# Antibody Fv variants modelled against a plant PCI domain-containing protein

## Sequences and binding site

The target, a PCI domain-containing protein from Mesangiospermae (possibly a single domain of it): MDPKLTEVAQLFERFKAAFVRNDFDTCSNFLSQLKVKLTEFGSLPPLFQDTPNAVKELTLARDIYEHAVVLSVKIEDQDAFERDFFQLKSYYVDARYVINCLN

The starting antibody Fv: VH: QVQLKESGPGLVAPSQSLSITCTVSGFSLTNYQVSWIRQPPGKGLEWLGVIYTLGLTFYNSAFLSRLSISKDNSKSQVFLKMNSLQTDDTAIYYCVRPGLLDHPVWGAGTTVTVSS VL: DVLMTQTPLSLPVSLGDQASISCRSSQSLLLNDGNNFLEWYLQKPGQSPQLLIYKASNRFSGVPDRFSGSGSGTDFTLKINRVEAEDLGLYYCFQSLGTTETFGGGTKLEIK

Backbone model:
């Protein structure tokens, strides 16, 4: 697995562990770090560059932003909700990758 | 292969509650949101609501007071419940998985008729 | 909720005609990344709706190039160049930006 992708995935696992135990301060800290690391992936919105790991990067980033949106609801941060929800929307309704799971 | 299948009561009396189950296969409810959409006879599509992967829900404001969406990830099932049915709630009800790097997938729909 | 106003309600055509369908939203669908979260669907008789256009102007895979979408912000248009029999059915615009999502009222494309 790509080292950068592995690093982000490992940090996200630590975020999720804090999330499950409702340690929201720790979640916010990890989320800030995750967002910085995500800027290193050219496959993500808005660039959508075709990279060898694009699908995995996009899927991981979508999962991170789904958790970010829920975190913003739990901590009642309306500004964070708006930013993160609209960022999450960039990952949906994009049909550039056809997954052959329908056949 | 990705599939969604709605299962509902068919016929419901006015003022009663509607329960529909959407059983999904070929994808995990931990990875995709699911929306509910209906189509009354001879009329257009009406978006009802959505449940996101972590359980967050949003509803059409016209249905907010009588509609709930829930799910059971381990059973691959999404549930629609609508209270206080009236005859104009007669429709085909669909569950829909959105596109995430791919295309939306619709269930075949289940017809619900509200009649005495 | 965002109101989606779609016109015309009915669009009778002859095969080979150009068809044009309008959609207007009560709020801008343009996100700061430059994308409009507006989709077009076709529902053929007896079938579930199928995606034609996403993000206002991108044709979904397998959709003929006689379909084109345009517009930005609150005003959007779907055009069908040289209508074929397989194009008949119900057309819907759909906004996918908000926490709640909204279909337009529909346009029936039919042979006159």
């Amino acid at each position: 697995m790509d080292p950068k992708l592995t690093e982000v995935a490992q940090l996200f696992e630590r975020f999720k562990a804090a999330f499950v135990r409702n340690d929201f301060d720790t979640c916010s800290n990890f989320l800030s770090q995750l967002k910085v690391k995500l800027t290193e992936f050219g496959s993500l919105p808005p660039l959508f560059q075709d990279t060898p790991n694009a699908v995995k990067e996009l899927t991981l980033a979508r999962d991170i932003y789904e958790h970010a949106v829920v975190l913003s609801v739990k901590i009642e941060d309306q500004d964070a909700f708006e930013r993160d929800f609209f960022q999450l929307k960039s990952y949906y309704v994009d049909a550039r990758y056809v997954i052959n799971c329908l056949n | 292969q990705v599939q969604l299948k709605e299962s509902g009561p068919g016929l419901v009396a006015p003022s009663q509650s509607l329960s529909i189950t959407c059983t999904v296969s070929g994808f995990s409810l931990t990875n995709y949101q699911v929306s509910w959409i209906r189509q009354p006879p001879g009329k257009g599509l009406e978006w009802l609501g959505v449940i996101y992967t972590l359980g967050l829900t949003f509803y059409n404001s016209a249905f907010l007071s009588r509609l709930s969406i829930s799910k059971d990830n381990s059973k691959s099932q999404v549930f629609l419940k609508m209270n206080s049915l009236q005859t104009d709630d007669t429709a085909i009800y669909y569950c829909v998985r959105p596109g995430l790097l791919d295309h939306p997938v619709w269930g075949a729909g289940t017809t619900v008729t509200v009649s005495s | 909720d965002v109101l989606m106003t779609q016109t015309p309600l009915s669009l009778p055509v002859s095969l080979g005609d150009q068809a044009s369908i309008s959609c207007r939203s009560s709020q801008s669908l343009l996100l700061n990344d430059g994308n409009n979260f507006l989709e077009w669907y076709l529902q053929k008789p007896g079938q579930s709706p199928q995606l034609l256009i996403y993000k206002a102007s991108n044709r979904f895979s397998g959709v003929p190039d006689r379909f084109s979408g345009s517009g930005s912000g609150t005003d959007f248009t779907l055009k069908i160049n040289r209508v074929e029999a397989e194009d008949l059915g119900l057309y819907y615009c759909f906004q996918s930006l908000g926490t709640t999502e909204t279909f337009g009222g529909g346009t029936k494309l039919e042979i006159k």

The site was largely helical. Target Glu66, His67 and Val70 lay beside an aromatic surface formed by Phe81, Phe85, Phe86 and Tyr92, with Lys89 among the rings and a stretch from Asp94 to Ile99 nearby. Antibody residues carry the prefix HC (heavy chain) or LC (light chain) and are numbered sequentially along each chain; unprefixed residues belong to the target.

All structures and effects on binding described here were computed, and none was tested experimentally. Each mutant was built on and compared with the reference, the best design up to that point, which changed only where stated.

## The light-chain loops and CDR-H2

The first mutant combined LC Asp33 to Ser, LC Ser96 to Tyr and LC Glu101 to His, and was predicted to bind worse. LC Tyr96 kept the backbone hydrogen bond to Lys89 and added packing against Val93, while LC Ser33 lost a marginal contact with Ser90. LC His101 formed a hydrogen bond to Lys89 where glutamate had made a salt bridge. Giving up that charge pair may have cost more than the new packing returned.

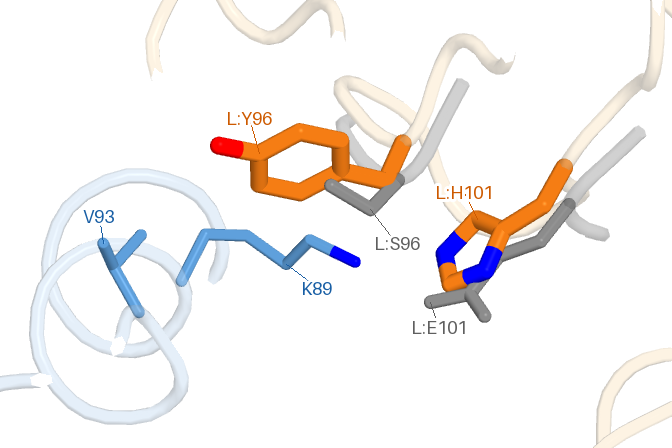
LC Ser96 to Tyr and LC Glu101 to His near Lys89 and Val93, with old side chains in gray, new ones in orange and target residues in blue. Throughout, dashed lines are the polar contacts of just the one model drawn; the text counts only contacts that most of the models share.

HC Leu54 to His together with HC Leu56 to Phe made the modelled interaction much weaker. In CDR-H2, HC Leu54 had rested against Glu66, His67 and Val70, and HC Leu56 had grazed Val69 and Val73. The mutant could not be placed reliably on the target, so its contacts were unknown. Two rigid rings may have fitted this helix face less well than the leucines.

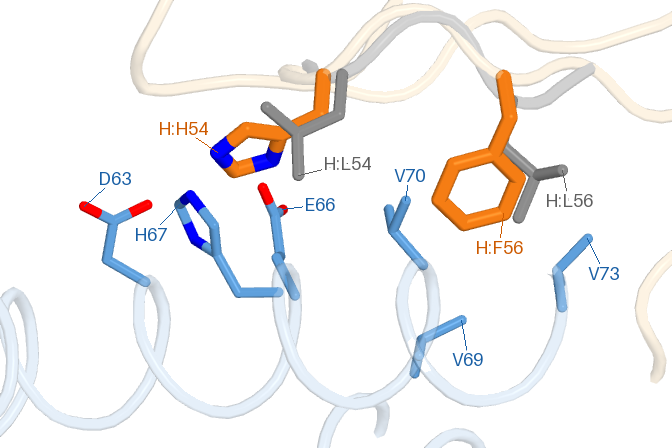
HC Leu54 to His and HC Leu56 to Phe beside Glu66, His67, Val69, Val70 and Val73.

Pairing HC Leu54 to Ile with LC Leu31 to Phe was expected to reduce affinity sharply. Again no dependable binding arrangement emerged. Both replacements preserved hydrophobicity, which pointed to shape: isoleucine branches closer to the backbone, and phenylalanine is bulkier than the LC leucine that had lain against Phe86. Either could have been responsible.

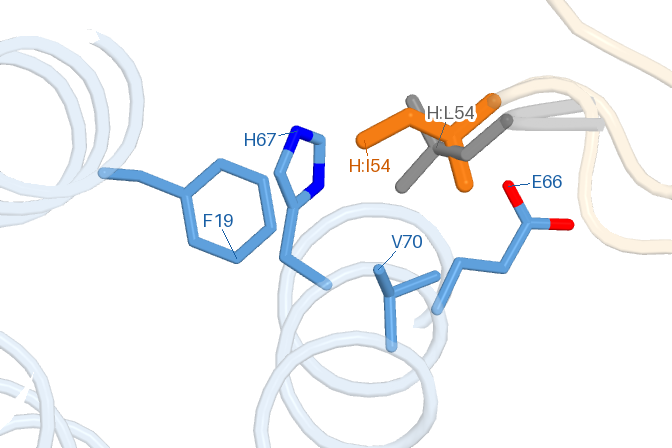
HC Leu54 to Ile with Phe19, Glu66, His67 and Val70.

## The heavy-chain loops and neighbouring light-chain positions

HC Gln33 to Leu and HC Leu101 to Phe were together predicted to boost binding. HC Leu33, in CDR-H1, met Tyr92 as glutamine had, but with a wholly nonpolar side chain. In CDR-H3, HC Phe101 retained Leu58 and reached Thr59 and Ile99, giving up the packing and backbone hydrogen bond that leucine had made with Tyr97. LC Glu39 gained a hydrogen bond to Tyr97, while HC Leu100 left Tyr91 and LC Phe37 left Lys89. Better burial of nonpolar surface was a plausible explanation, though neither replacement was isolated. This mutant became the reference.

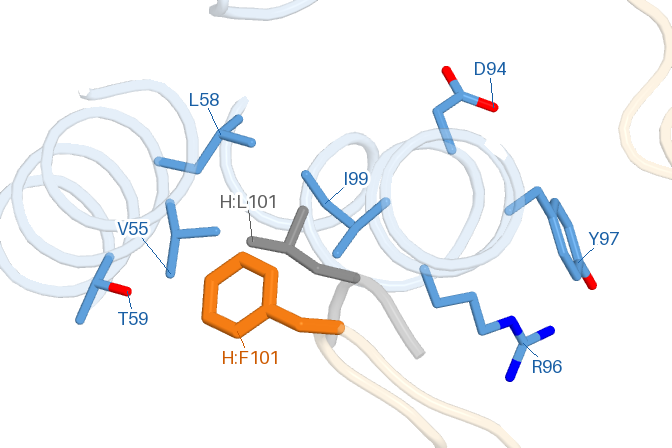
HC Leu101 to Phe among Leu58, Thr59, Tyr97 and Ile99.

For HC Leu54 to Ala with HC Leu100 to Lys, the predicted effect was strongly negative. The complex was too uncertain for contacts to be assigned. Alanine removed most of the side chain that had covered Val70. HC Leu100 had packed against Arg62 and Tyr92, with a backbone hydrogen bond to Arg96, so lysine may have brought a positive charge unfavorably close to the arginines.

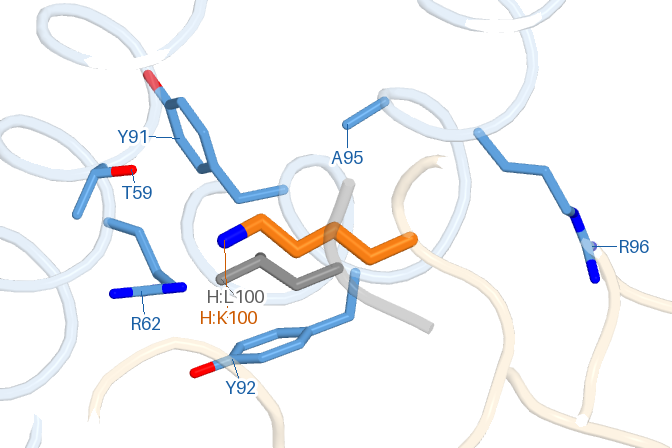
HC Leu100 to Lys near Arg62, Tyr91, Tyr92 and Arg96.

A mutant carrying HC Leu33 to Met, HC Leu54 to His and HC Asp102 to Asn was predicted to bind far worse. The methionine and histidine kept the partners of the leucines they replaced, whereas HC Asn102 lost a backbone hydrogen bond to Asn100 and only brushed that region. Tyr97 lost its contacts with LC Glu39 and LC Leu51, and Lys89 its hydrogen bond from HC Tyr52. These scattered losses may have outweighed restored packing on Tyr91 and Lys89.

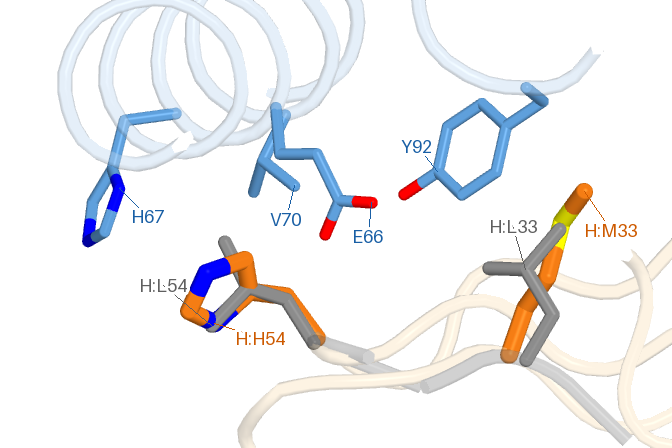
HC Leu54 to His and HC Leu33 to Met with Glu66, His67, Val70 and Tyr92.

With HC Phe101 to Leu, LC Lys55 to Arg and LC Thr99 to Trp, the modelled interaction weakened greatly. HC Leu101 held Leu58 but no longer reached Thr59 or Ile99. LC Arg55, despite keeping the positive charge, traded the salt bridge to Asp94 for a hydrogen bond to the Ser90 backbone, and LC Glu39 lost its salt bridge to Arg96. LC Trp99 met Phe81 and Phe85, just as threonine had. The reduced packing and broken charge pairs probably both mattered.

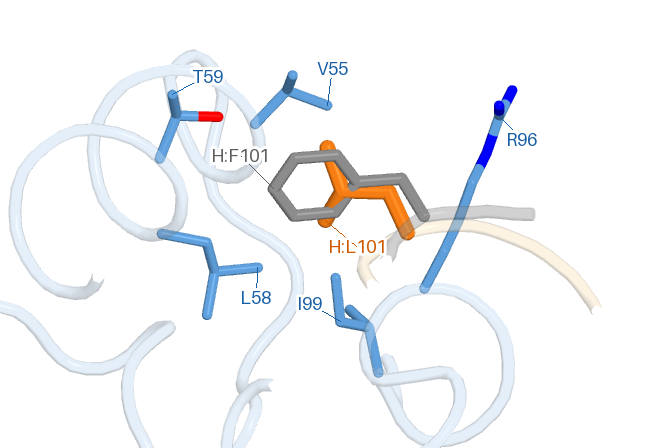
HC Phe101 to Leu near Leu58, Thr59 and Ile99.

The combination of HC Asn31 to Arg and LC Thr99 to Ile was predicted to diminish binding. HC Arg31 preserved the backbone hydrogen bond to Arg62 and gained a salt bridge to Asp63, but its charge sat near that of Arg62, which may have offset the gain. LC Ile99 stayed on Phe81 and Phe85. Elsewhere, hydrogen bonds from HC Tyr52 to Lys89 and from HC Leu100 to Arg96 disappeared.

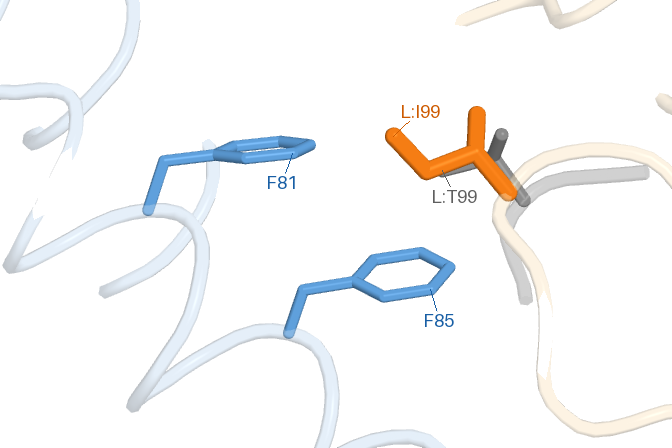
LC Thr99 to Ile against Phe81 and Phe85.

HC Leu56 to Lys plus HC Gly99 to Leu was expected to reduce affinity. The lysine abandoned the packing on Val70. HC Leu99 reached Val93 and Ala95, where glycine had only skimmed Tyr92 and Arg96, and the antibody shifted on the target. CDR-H3 gained contacts with Tyr91 and Asp94, but HC Tyr52 left Phe85 and HC Phe58 left Phe81. Added bulk in CDR-H3 may have pulled CDR-H2 off the aromatic surface.

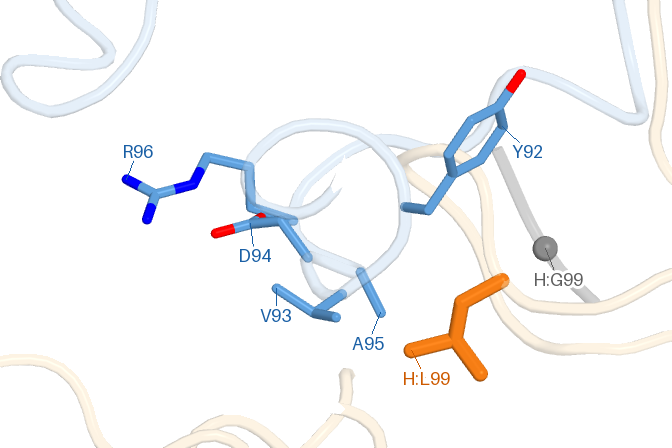
HC Gly99 to Leu beside Tyr92, Val93, Ala95 and Arg96.

Introducing HC Leu33 to Glu and HC Phe101 to Pro had a large negative predicted effect. No trustworthy complex was obtained. Glutamate put a charge where leucine had covered Tyr92, while proline removed the ring lying against Leu58, Thr59 and Ile99 and constrained the loop backbone. Either change could have disrupted nonpolar packing.

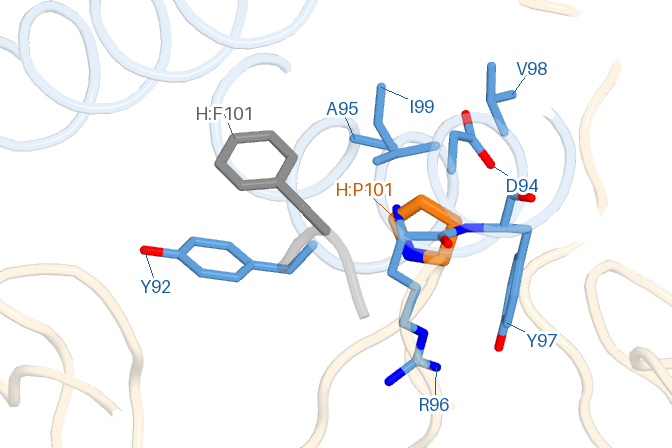
HC Phe101 to Pro, laid onto the pose of the reference, with Tyr92 and the stretch from Asp94 to Ile99.

## CDR-L1, CDR-L3 and the aromatic surface

LC Gly34 to Arg, LC Leu97 to Thr and LC Thr99 to Lys were jointly expected to enhance affinity. Glycine had made no lasting contact, whereas LC Arg34 reached the loop residue Pro46, packing against it and hydrogen bonding to its backbone. LC Thr97 remained peripheral to Lys89. LC Lys99 stayed on Phe81 and Phe85, where its long, positively tipped side chain could suit the rings. LC Asn32 gained Phe86 and LC Lys55 bonded to the Asp94 backbone, although HC Tyr52 and HC Leu100 lost their hydrogen bonds to Lys89 and Arg96. The extension to Pro46 was a likely contributor, but was not tested alone. This mutant became the reference, retaining HC Leu33 and HC Phe101.

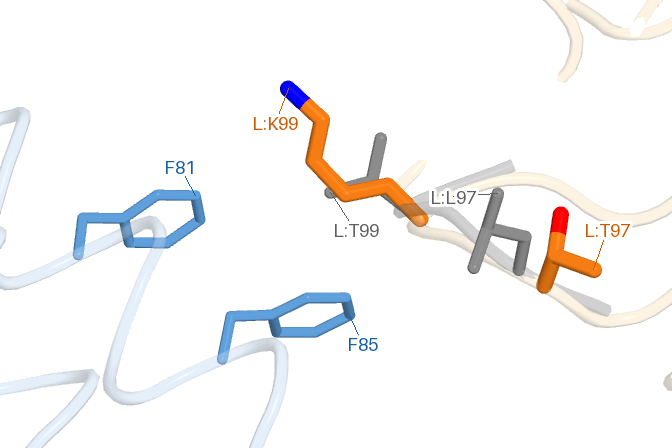
LC Thr99 to Lys and LC Leu97 to Thr with Phe81 and Phe85.

The modelled interaction became weaker with HC Phe101 to Val and LC Gly98 to Val. HC Val101 lost Leu58 and instead lay along Val98 and Ile99, forming backbone hydrogen bonds. LC Val98 kept its backbone bond to Lys89, but neighbouring LC Lys99 left Phe81. The new hydrogen bonds apparently did not make up for the lost packing.

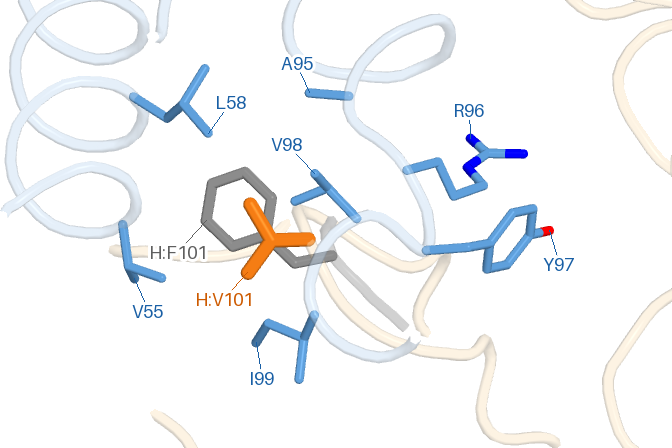
HC Phe101 to Val near Leu58, Val98 and Ile99.

HC Asn31 to Asp, HC Tyr52 to Leu and LC Phe60 to Leu gave a mutant predicted to bind much worse. HC Asp31 retained the backbone hydrogen bond to Arg62. HC Tyr52 had spanned Phe85, Leu88 and Tyr92, whereas leucine packed only on Glu66, and LC Leu60 scarcely reached Tyr97. The smaller side chains probably could not cover the surfaces that the rings had.

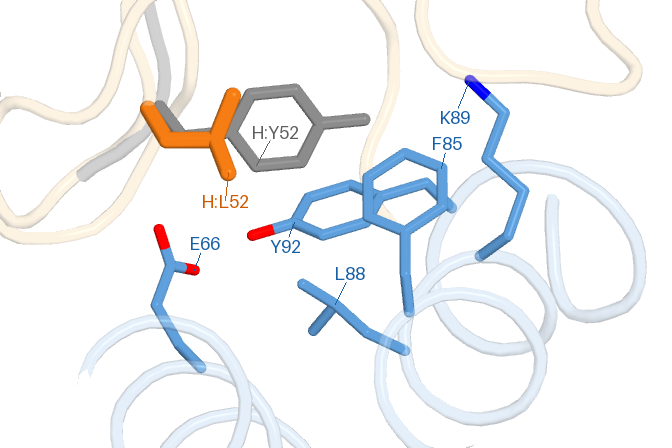
HC Tyr52 to Leu with Glu66, Phe85, Leu88 and Tyr92.

HC Phe101 to Leu, LC Arg34 to Leu and LC Tyr54 to Leu were together predicted to diminish binding. HC Leu101 kept Leu58 and Ile99 and added Val55, and the framework residue LC Leu54 still met Tyr97. The clearest loss was at LC Leu34, which no longer engaged Pro46; the Phe86 contact of LC Asn32 and the bond from LC Lys55 to the Asp94 backbone also went. This was consistent with a useful role for the arginine.

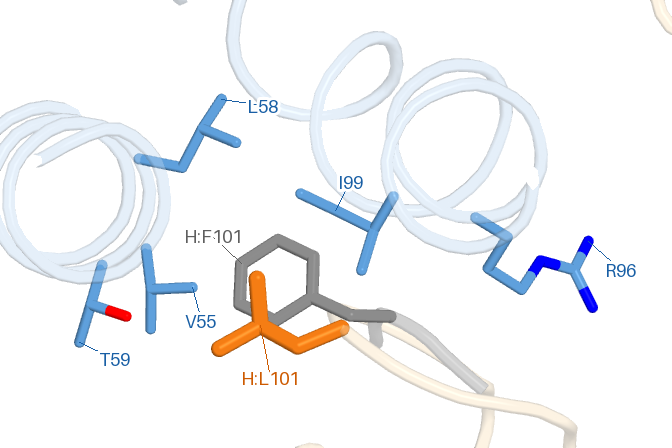
HC Phe101 to Leu among Val55, Leu58 and Ile99.

## The heavy chain at Glu66 and Tyr92

The predicted effect of HC Leu33 to Pro, HC Leu54 to Tyr and HC Phe58 to Ile was strongly negative. HC Pro33 still touched Tyr92. HC Tyr54 gained a backbone hydrogen bond to Glu66 but lost Val70, and HC Ile58 kept Phe85 but lost Phe81. HC Leu56 moved from Val70 to Phe85, and HC Tyr52 left Leu88, suggesting a poorer fit across CDR-H2.

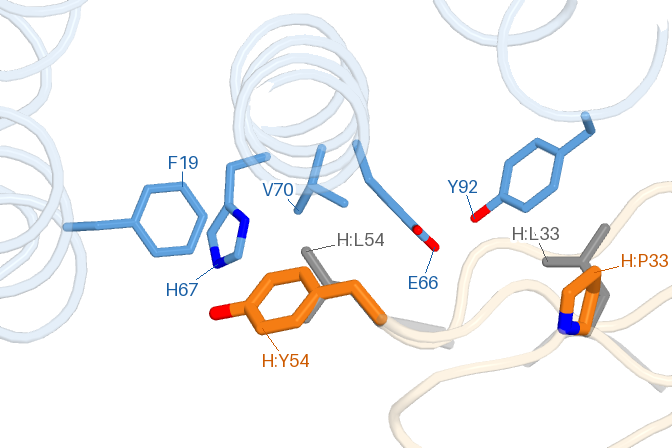
HC Leu54 to Tyr and HC Leu33 to Pro with Glu66, His67, Val70 and Tyr92.

HC Thr53 to Val, HC Leu54 to Pro and HC Leu100 to Ile were expected to reduce affinity severely. Lacking a hydroxyl, HC Val53 could bond to Glu66 only through its backbone. HC Pro54 lost His67, while HC Ile100 lost Arg62 but bonded to the Arg96 backbone. The missing hydroxyl and a stiffened CDR-H2 may have added to the cost of reduced packing.

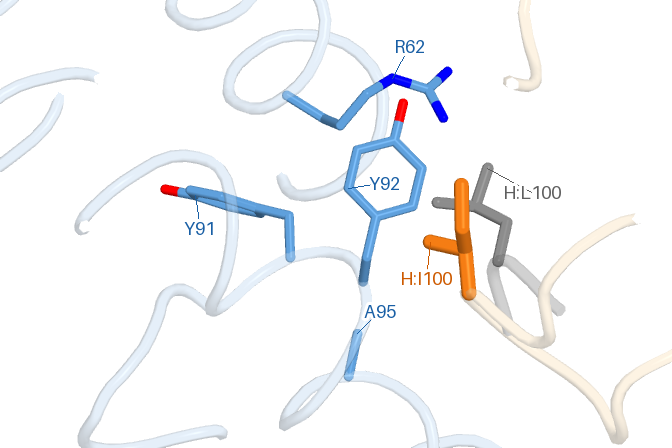
HC Leu100 to Ile near Arg62, Tyr91 and Tyr92.

A mutant with HC Leu33 to Phe and HC Gly99 to Ala was predicted to bind worse. HC Phe33 remained on Tyr92, HC Ala99 packed against Arg96, and Lys89 gained hydrogen bonds from HC Tyr52 and the LC Ser96 backbone. The contacts did not explain the decline.

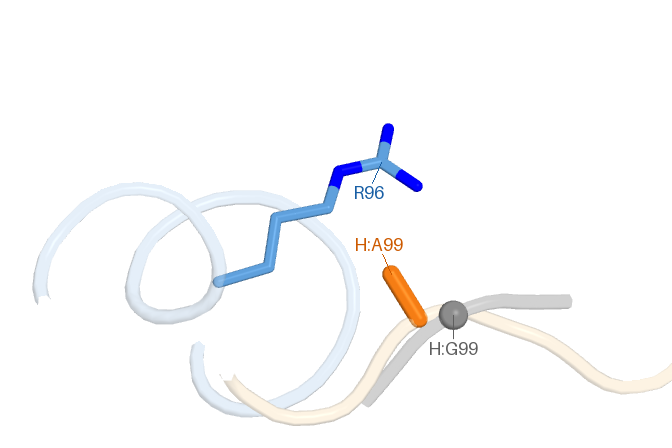
HC Gly99 to Ala beside Arg96.

## The overall best design

The best design carried HC Gln33 to Leu, HC Leu101 to Phe, LC Gly34 to Arg, LC Leu97 to Thr and LC Thr99 to Lys. It was predicted to bind better than the starting Fv, and its interface was modelled with confidence.

Its sequence: VH: QVQLKESGPGLVAPSQSLSITCTVSGFSLTNYLVSWIRQPPGKGLEWLGVIYTLGLTFYNSAFLSRLSISKDNSKSQVFLKMNSLQTDDTAIYYCVRPGLFDHPVWGAGTTVTVSS VL: DVLMTQTPLSLPVSLGDQASISCRSSQSLLLNDRNNFLEWYLQKPGQSPQLLIYKASNRFSGVPDRFSGSGSGTDFTLKINRVEAEDLGLYYCFQSTGKTETFGGGTKLEIK

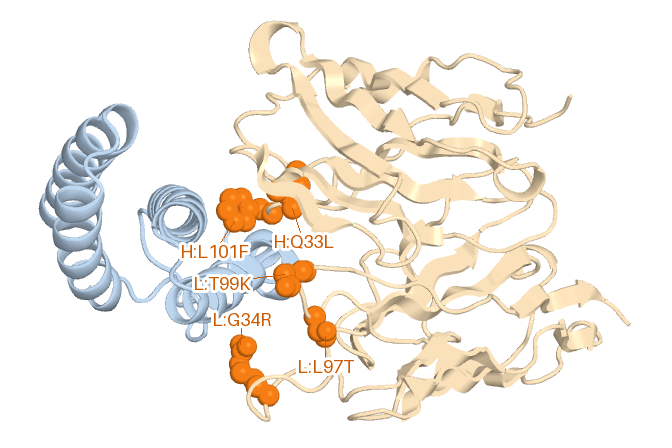
The complete complex, with the target in pale blue, the antibody in pale orange and side chains that differ from the start as orange spheres.

## What the predictions favored at this site

Because replacements were always combined, preferences at single positions remained inferences. The predictions favored a nonpolar heavy-chain core: aromatic rings at HC 52 and HC 58 over the Phe81 and Phe85 surface, leucines at HC 33 and HC 100 against Tyr92, and phenylalanine at HC 101 against Leu58 and Ile99. On the Glu66 to Val70 helix face they favored a hydroxyl at HC 53 and leucines at HC 54 and HC 56. Every mutant that replaced HC Leu54 was predicted to bind far worse, even with isoleucine.

Around this core, the models favored complementary charges, with LC Glu101 at Lys89, LC Lys55 at Asp94 and LC Glu39 at Arg96. They also favored rings at LC 54 and LC 60 against Tyr97, and long basic side chains at LC 34, reaching Pro46, and LC 99, beside Phe81 and Phe85. They argued against prolines in the contacting heavy-chain loops, charges at HC 33, HC 56 or HC 100, an added positive charge beside Arg62, and side chains in place of HC Gly99 or LC Gly98.